Biochemist: The target is primosomal replication protein N, which helps bacteria restart DNA replication. Its sequence is: MTENFLRLSGNITEKPTFKVSPSGVEHCYFTIEHRSMQKEAELPRNVYCYMQIVISGTLATQLKNTLSKGMQLRISGFIAYQKSANNLGKLVLHAQYIEQI

The starting minibinder, 73 residues long, is: SEVERKMERVLSLIIQLKSQDAKTFYLNQLIGALKENEKRAKEEGEEAAEKALLAFLAMQEGAVEAKLAEEAS

Folding the sequences together gives this model.
Amino acid sequence: MTENFLRLSGNITEKPTFKVSPSGVEHCYFTIEHRSMQKEAELPRNVYCYMQIVISGTLATQLKNTLSKGMQLRISGFIAYQKSANNLGKLVLHAQYIEQI
Amino acid sequence: SEVERKMERVLSLIIQLKSQDAKTFYLNQLIGALKENEKRAKEEGEEAAEKALLAFLAMQEGAVEAKLAEEAS
């Protein structure tokens, strides 16, 4: 069985958005900027990855007054392709664990 | 839909990569492709955008499979 697990580090790029679903579940949305060092023509260069993060439920409640723009995080969870009726979709990392680093 | 199925297939392959740098690289390629696809849908229509995205996903599927084979050796 293939695990859907991704661990990624980066900084929060904007103030997180908090919402409560109709069922009463809290959600926290933000984007992290992950920087990786890549080689192109034998020269190092920084390549930036901007990953949409969602935190749900108890974890979102626990962190809603803690997360802010500029914080460095290490996030683990599962990645999913999120499609809406009017959009082709986006990739979202559903956080299961979050560490400040 | 066919796009959803191919996207999930490519994601499942990317997640299996051992190299964090490779995993991040291919995820970034998908993110960029989705942004370009949104622009194409607005400028050229949804059918043209879907066709282009499916072609990209087929190419990426092959590239990630090759990378996985390299990691296995």

Where do they meet?

Structural biologist: Mostly on the target's strands. Binder helix 1 lies against target Ile79 and Tyr81, while helix 2 covers target Leu6, Cys49 and Leu91. All structures and binding outcomes here are computed predictions, not laboratory measurements.

Biochemist: Each variant modifies the best binder so far, the incumbent, and is compared with it. In brief, what is the binding consequence of I15P+T24K?

Structural biologist: A steep predicted decline. Ile15 in helix 1 rests on target Asn4 and Ile79, and Thr24 in helix 2 grazes target His34 and Ser36. The variant cannot be placed reliably. Proline may distort the helix, or lysine may fit poorly.

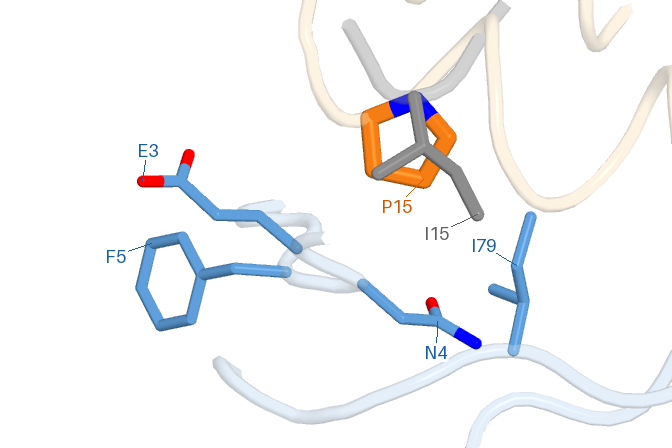
I15P beside target Asn4 and Ile79, with the old side chain gray, the new one orange and target residues blue. Each close-up shows one of several predicted models, with close polar atoms joined by dashes; the text goes by what most predictions agree on, which may be fewer bonds.

Biochemist: What does N28S do to the strength of the complex?

Structural biologist: It is predicted to strengthen it, and becomes the incumbent. Serine keeps asparagine's contact with target Cys49. Elsewhere, binder Glu8 gains a salt bridge to target Lys83, Leu11 reaches target Ile79, and Lys23 hydrogen-bonds to the backbone of target Phe5, although Leu34 leaves target Tyr81 and Lys90. The smaller side chain may let both helices settle differently.

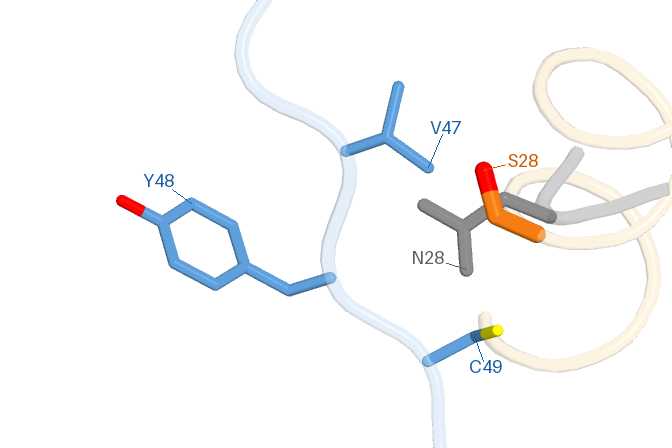
N28S beside target Val47, Tyr48 and Cys49.

Biochemist: What verdict would you give E4R?

Structural biologist: Unfavourable; predicted binding goes down. Position 4 in helix 1 still touches target Tyr81, but binder Leu11 loses that ring and Glu8 loses its salt bridge. A positive charge may be unwelcome near target Lys83.

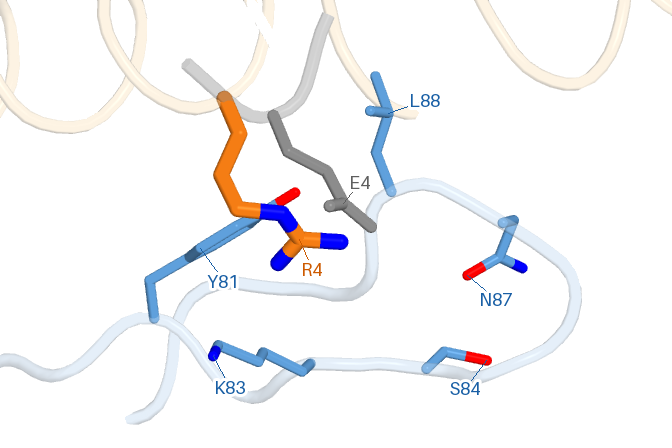
E4R beside target Tyr81 and Lys83.

Biochemist: Is I15M+K35E likely to gain or lose affinity?

Structural biologist: Likely neither; predicted affinity holds, and the incumbent stays. Met15 trades target Asn4 for Phe5, Leu6 and Ile79, while Glu35 gives up lysine's faint touch on target Tyr50. Helix 2 gains packing but binder Glu8 loses its bridge, so the changes may cancel.

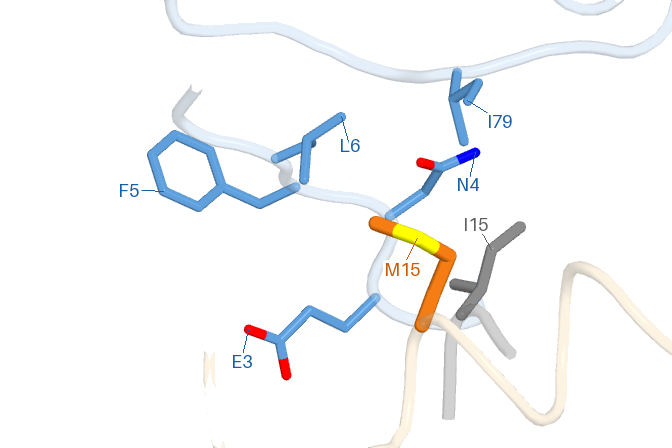
I15M beside target Phe5, Leu6 and Ile79.

Biochemist: Does binding get worse or better with E4L+Q20D?

Structural biologist: Much worse in the prediction, with no dependable bound arrangement. In the incumbent, Glu4 leans on target Tyr81, and Gln20 in helix 2 hydrogen-bonds to the backbone of target Phe5 and Arg7. Aspartate is shorter and lacks the amide donor, though Leu4 could share the blame.

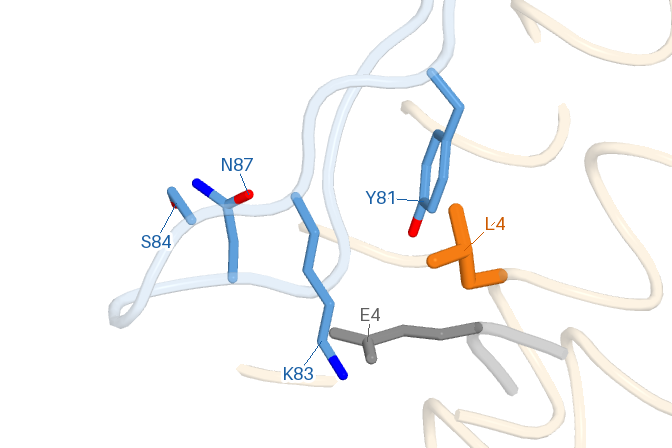
E4L beside target Tyr81 and Lys83.

Biochemist: Does I15P+I31D still hold onto the target as well as before?

Structural biologist: No, it is expected to hold less well. Pro15 retains target Asn4, but where Ile31 in helix 2 nestles against target Met51 and Leu91, aspartate only skims target Tyr50 and Leu91. Binder Glu8, Lys23 and Ser28 lose contacts too. Charge probably suits that greasy patch poorly. Since this proline variant still docks, Lys24 may have contributed to the earlier collapse.

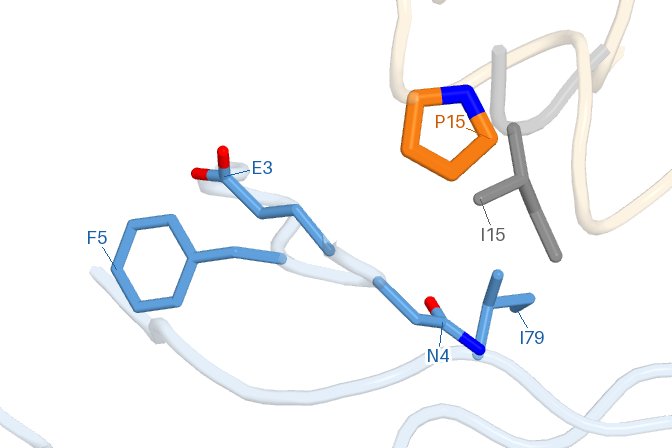
I15P beside target Glu3, Asn4 and Phe5.

Biochemist: Briefly, what is the consequence of I31K?

Structural biologist: A large predicted decline in binding. Isoleucine's fit against target Met51 and Leu91 gives way to a complex too uncertain to interpret. This single substitution supports the idea that the patch resists charge.

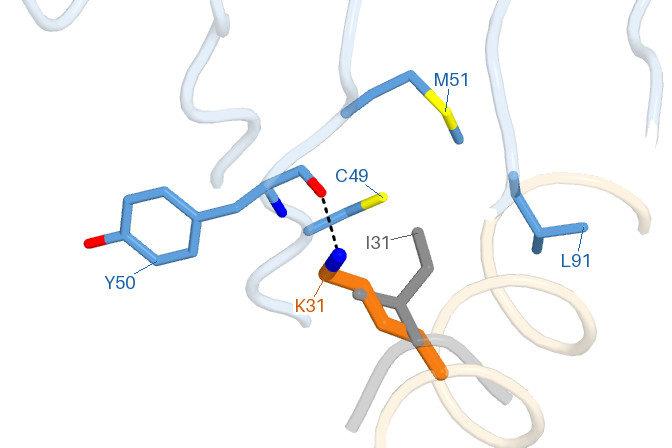
I31K beside target Met51 and Leu91.

Biochemist: What does F25W+I31W do to the complex?

Structural biologist: It weakens it, by prediction. Trp25 lies against target Arg45, as phenylalanine does. Trp31 abandons target Met51 and Leu91 for Tyr50, touching it and hydrogen-bonding to its backbone. The ring may be too bulky for isoleucine's spot, but neither substitution is isolated.

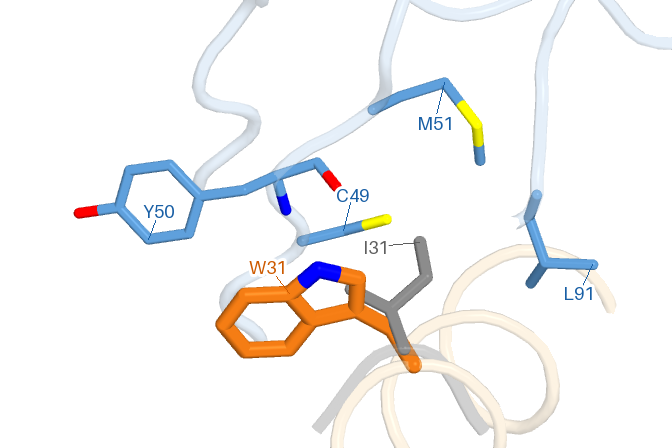
I31W beside target Tyr50, Met51 and Leu91.

Biochemist: Your verdict on S28N+E43K?

Structural biologist: Unfavourable; computed binding falls. Asn28 keeps target Cys49 and adds a hydrogen bond to the backbone of target Tyr48, yet binder Glu8 loses its bridge and Leu11 leaves target Tyr81. Position 43 has no lasting target contact either way, so the reversion is the likelier cause. An extra hydrogen bond need not improve the overall fit.

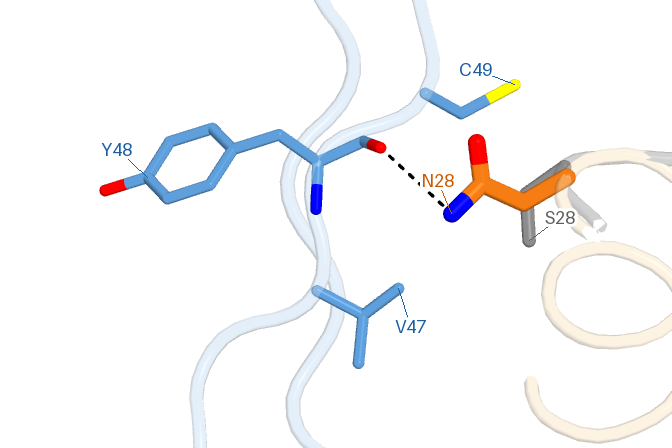
S28N beside target Tyr48 and Cys49.

Biochemist: Assess whether L34K+N37F gains or loses affinity.

Structural biologist: It is predicted to lose a great deal. Leu34 in helix 2 only brushes target Gly89, Lys90 and Leu91, and Asn37 brushes target Leu88, yet the variant finds no convincing placement. Such light contacts hardly explain that, though repulsion from target Lys90 is possible.

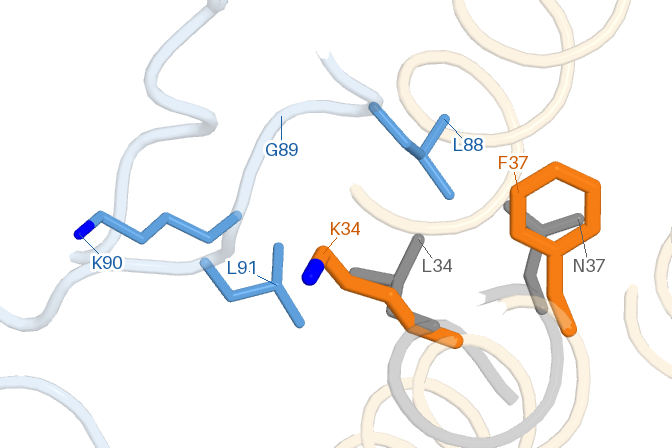
L34K+N37F beside target Leu88, Lys90 and Leu91.

Biochemist: Is binding worse or better with I15S+L30M?

Structural biologist: Worse, as modelled. Ser15 keeps target Asn4 and hydrogen-bonds to the backbone of target Glu3. However, Met30 scarcely reaches target Leu91, which binder Leu30 covers, and binder Ile31 loses it too. The Glu8 bridge also goes. Looser hydrophobic packing may outweigh the new bond.

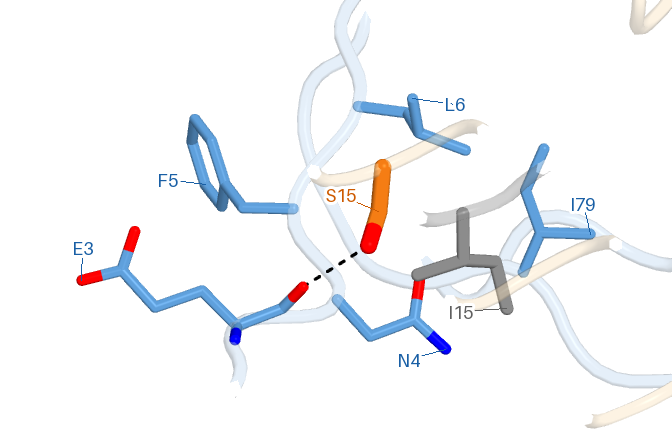
I15S beside target Glu3 and Asn4.

Biochemist: Does N37D+K67R hold on as well as the incumbent?

Structural biologist: Yes, and even better by prediction, so both substitutions are carried forward. Asp37, like asparagine, just grazes target Leu88. In helix 3, Lys67 has no stable partner on the target, whereas arginine forms a salt bridge with target Glu40, which binder Phe25 now touches too. Arginine's reach and broad charged tip plausibly help, though Asp37 may contribute.

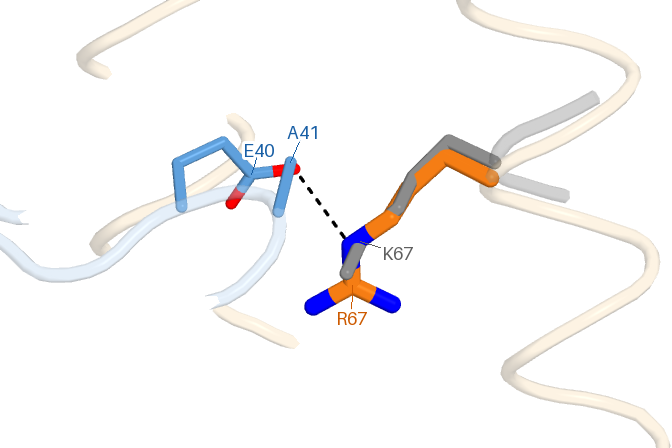
K67R beside target Glu40 and Ala41.

Biochemist: Sum up the binding consequence of Q20K.

Structural biologist: A sharp predicted decline. Gln20 rests on target Phe5 and hydrogen-bonds to the backbone of target Arg7. Lysine instead brings a positive charge near that arginine, and binder Thr24 loses target Leu8. Repulsion probably compounds the missing bond.

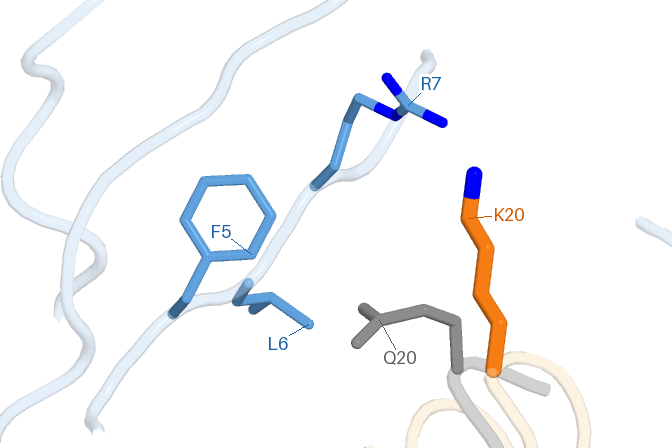
Q20K beside target Phe5, Leu6 and Arg7.

Biochemist: How does T24I+E70A affect the strength of the complex?

Structural biologist: It strengthens the modelled complex and becomes the incumbent. Ile24 keeps threonine's contact with target Leu8 and adds target His34, while binder Leu27 gains target Met51. Replacing a hydroxyl with more hydrocarbon seems to fill this spot better. Position 70 in helix 3 makes no steady contact before or after, but its effect is not separated.

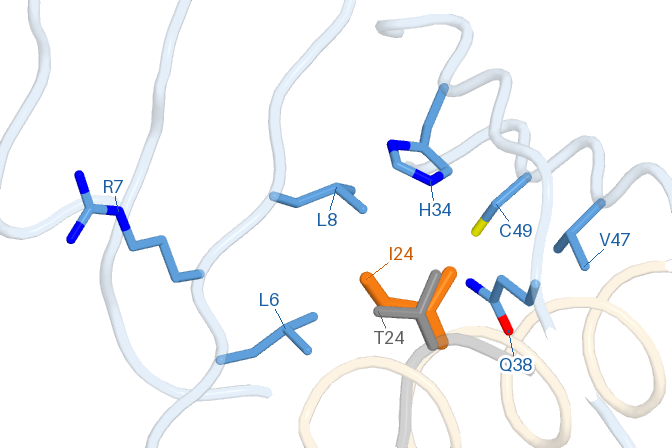
T24I beside target Leu8 and His34.

Biochemist: What verdict does I31V get?

Structural biologist: Unfavourable; expected binding drops. Valine keeps target Leu91 but loses target Met51, as does binder Leu27. Being one carbon shorter apparently stops it spanning the patch.

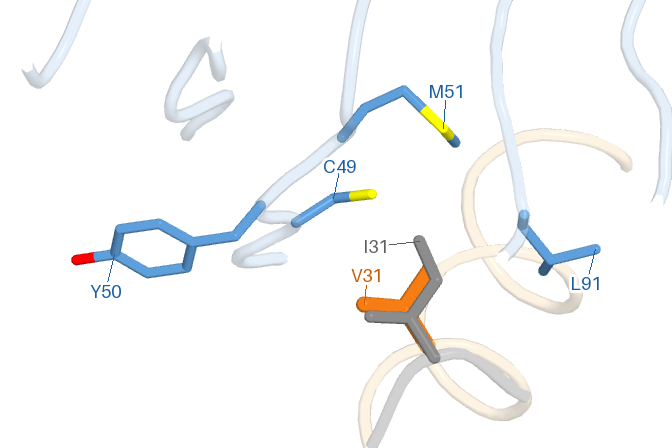
I31V beside target Met51 and Leu91.

Biochemist: Would S28N+I31G gain or lose affinity?

Structural biologist: It is expected to lose heavily. Asn28 still meets target Cys49, but Gly31 loses target Met51 and nearly loses Leu91. Farther away, binder Gln20 slips off target Phe5, and Phe25 off target Glu40. Glycine removes the side chain and may loosen the helix, probably adding to asparagine's cost.

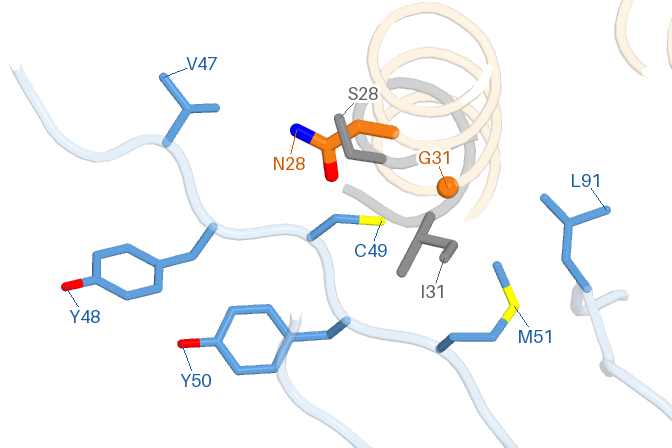
S28N+I31G beside target Cys49, Met51 and Leu91.

Biochemist: Which design is best overall?

Structural biologist: The one carrying T24I+N28S+N37D+K67R+E70A, predicted to bind far better than the start, with a confidently modelled interface. Its sequence is: SEVERKMERVLSLIIQLKSQDAKIFYLSQLIGALKEDEKRAKEEGEEAAEKALLAFLAMQEGAVEARLAAEAS

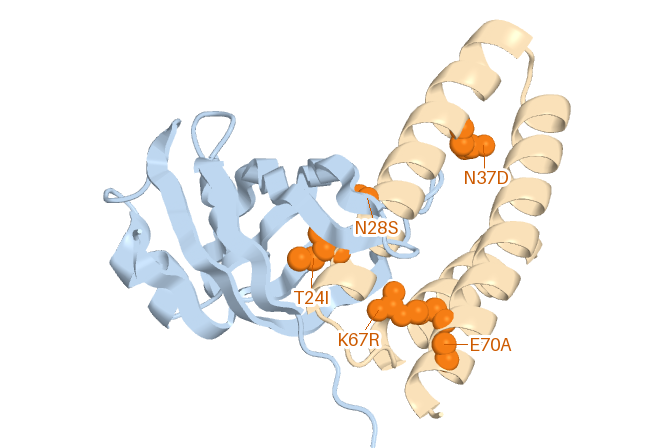
The final complex, with the target pale blue, the binder pale orange and side chains that differ from the start as orange spheres.

Biochemist: What does this target want from a binder?

Structural biologist: The predictions favour a hydrophobic face on helix 2: Ile24 against target Leu8 and His34, Leu27 against target Leu6 and Met51, Leu30 against target Leu91, and Ile31 spanning target Met51 and Leu91. Among these, position 28 does better as a small serine than as asparagine. Helix 1 adds Met7 and Leu11 around target Tyr81.

They also favour matched polar groups around that core: Gln20 and Lys23 bonding to the target backbone, Glu8 pairing with target Lys83, and Arg67 with target Glu40.

They argue against positive charge at binder positions 4 and 20, and against lysine or the shorter valine at 31. Aspartate, tryptophan or glycine at 31, aspartate at 20, proline at 15, and lysine at 24 or 34 also look risky, although that evidence comes only from paired substitutions.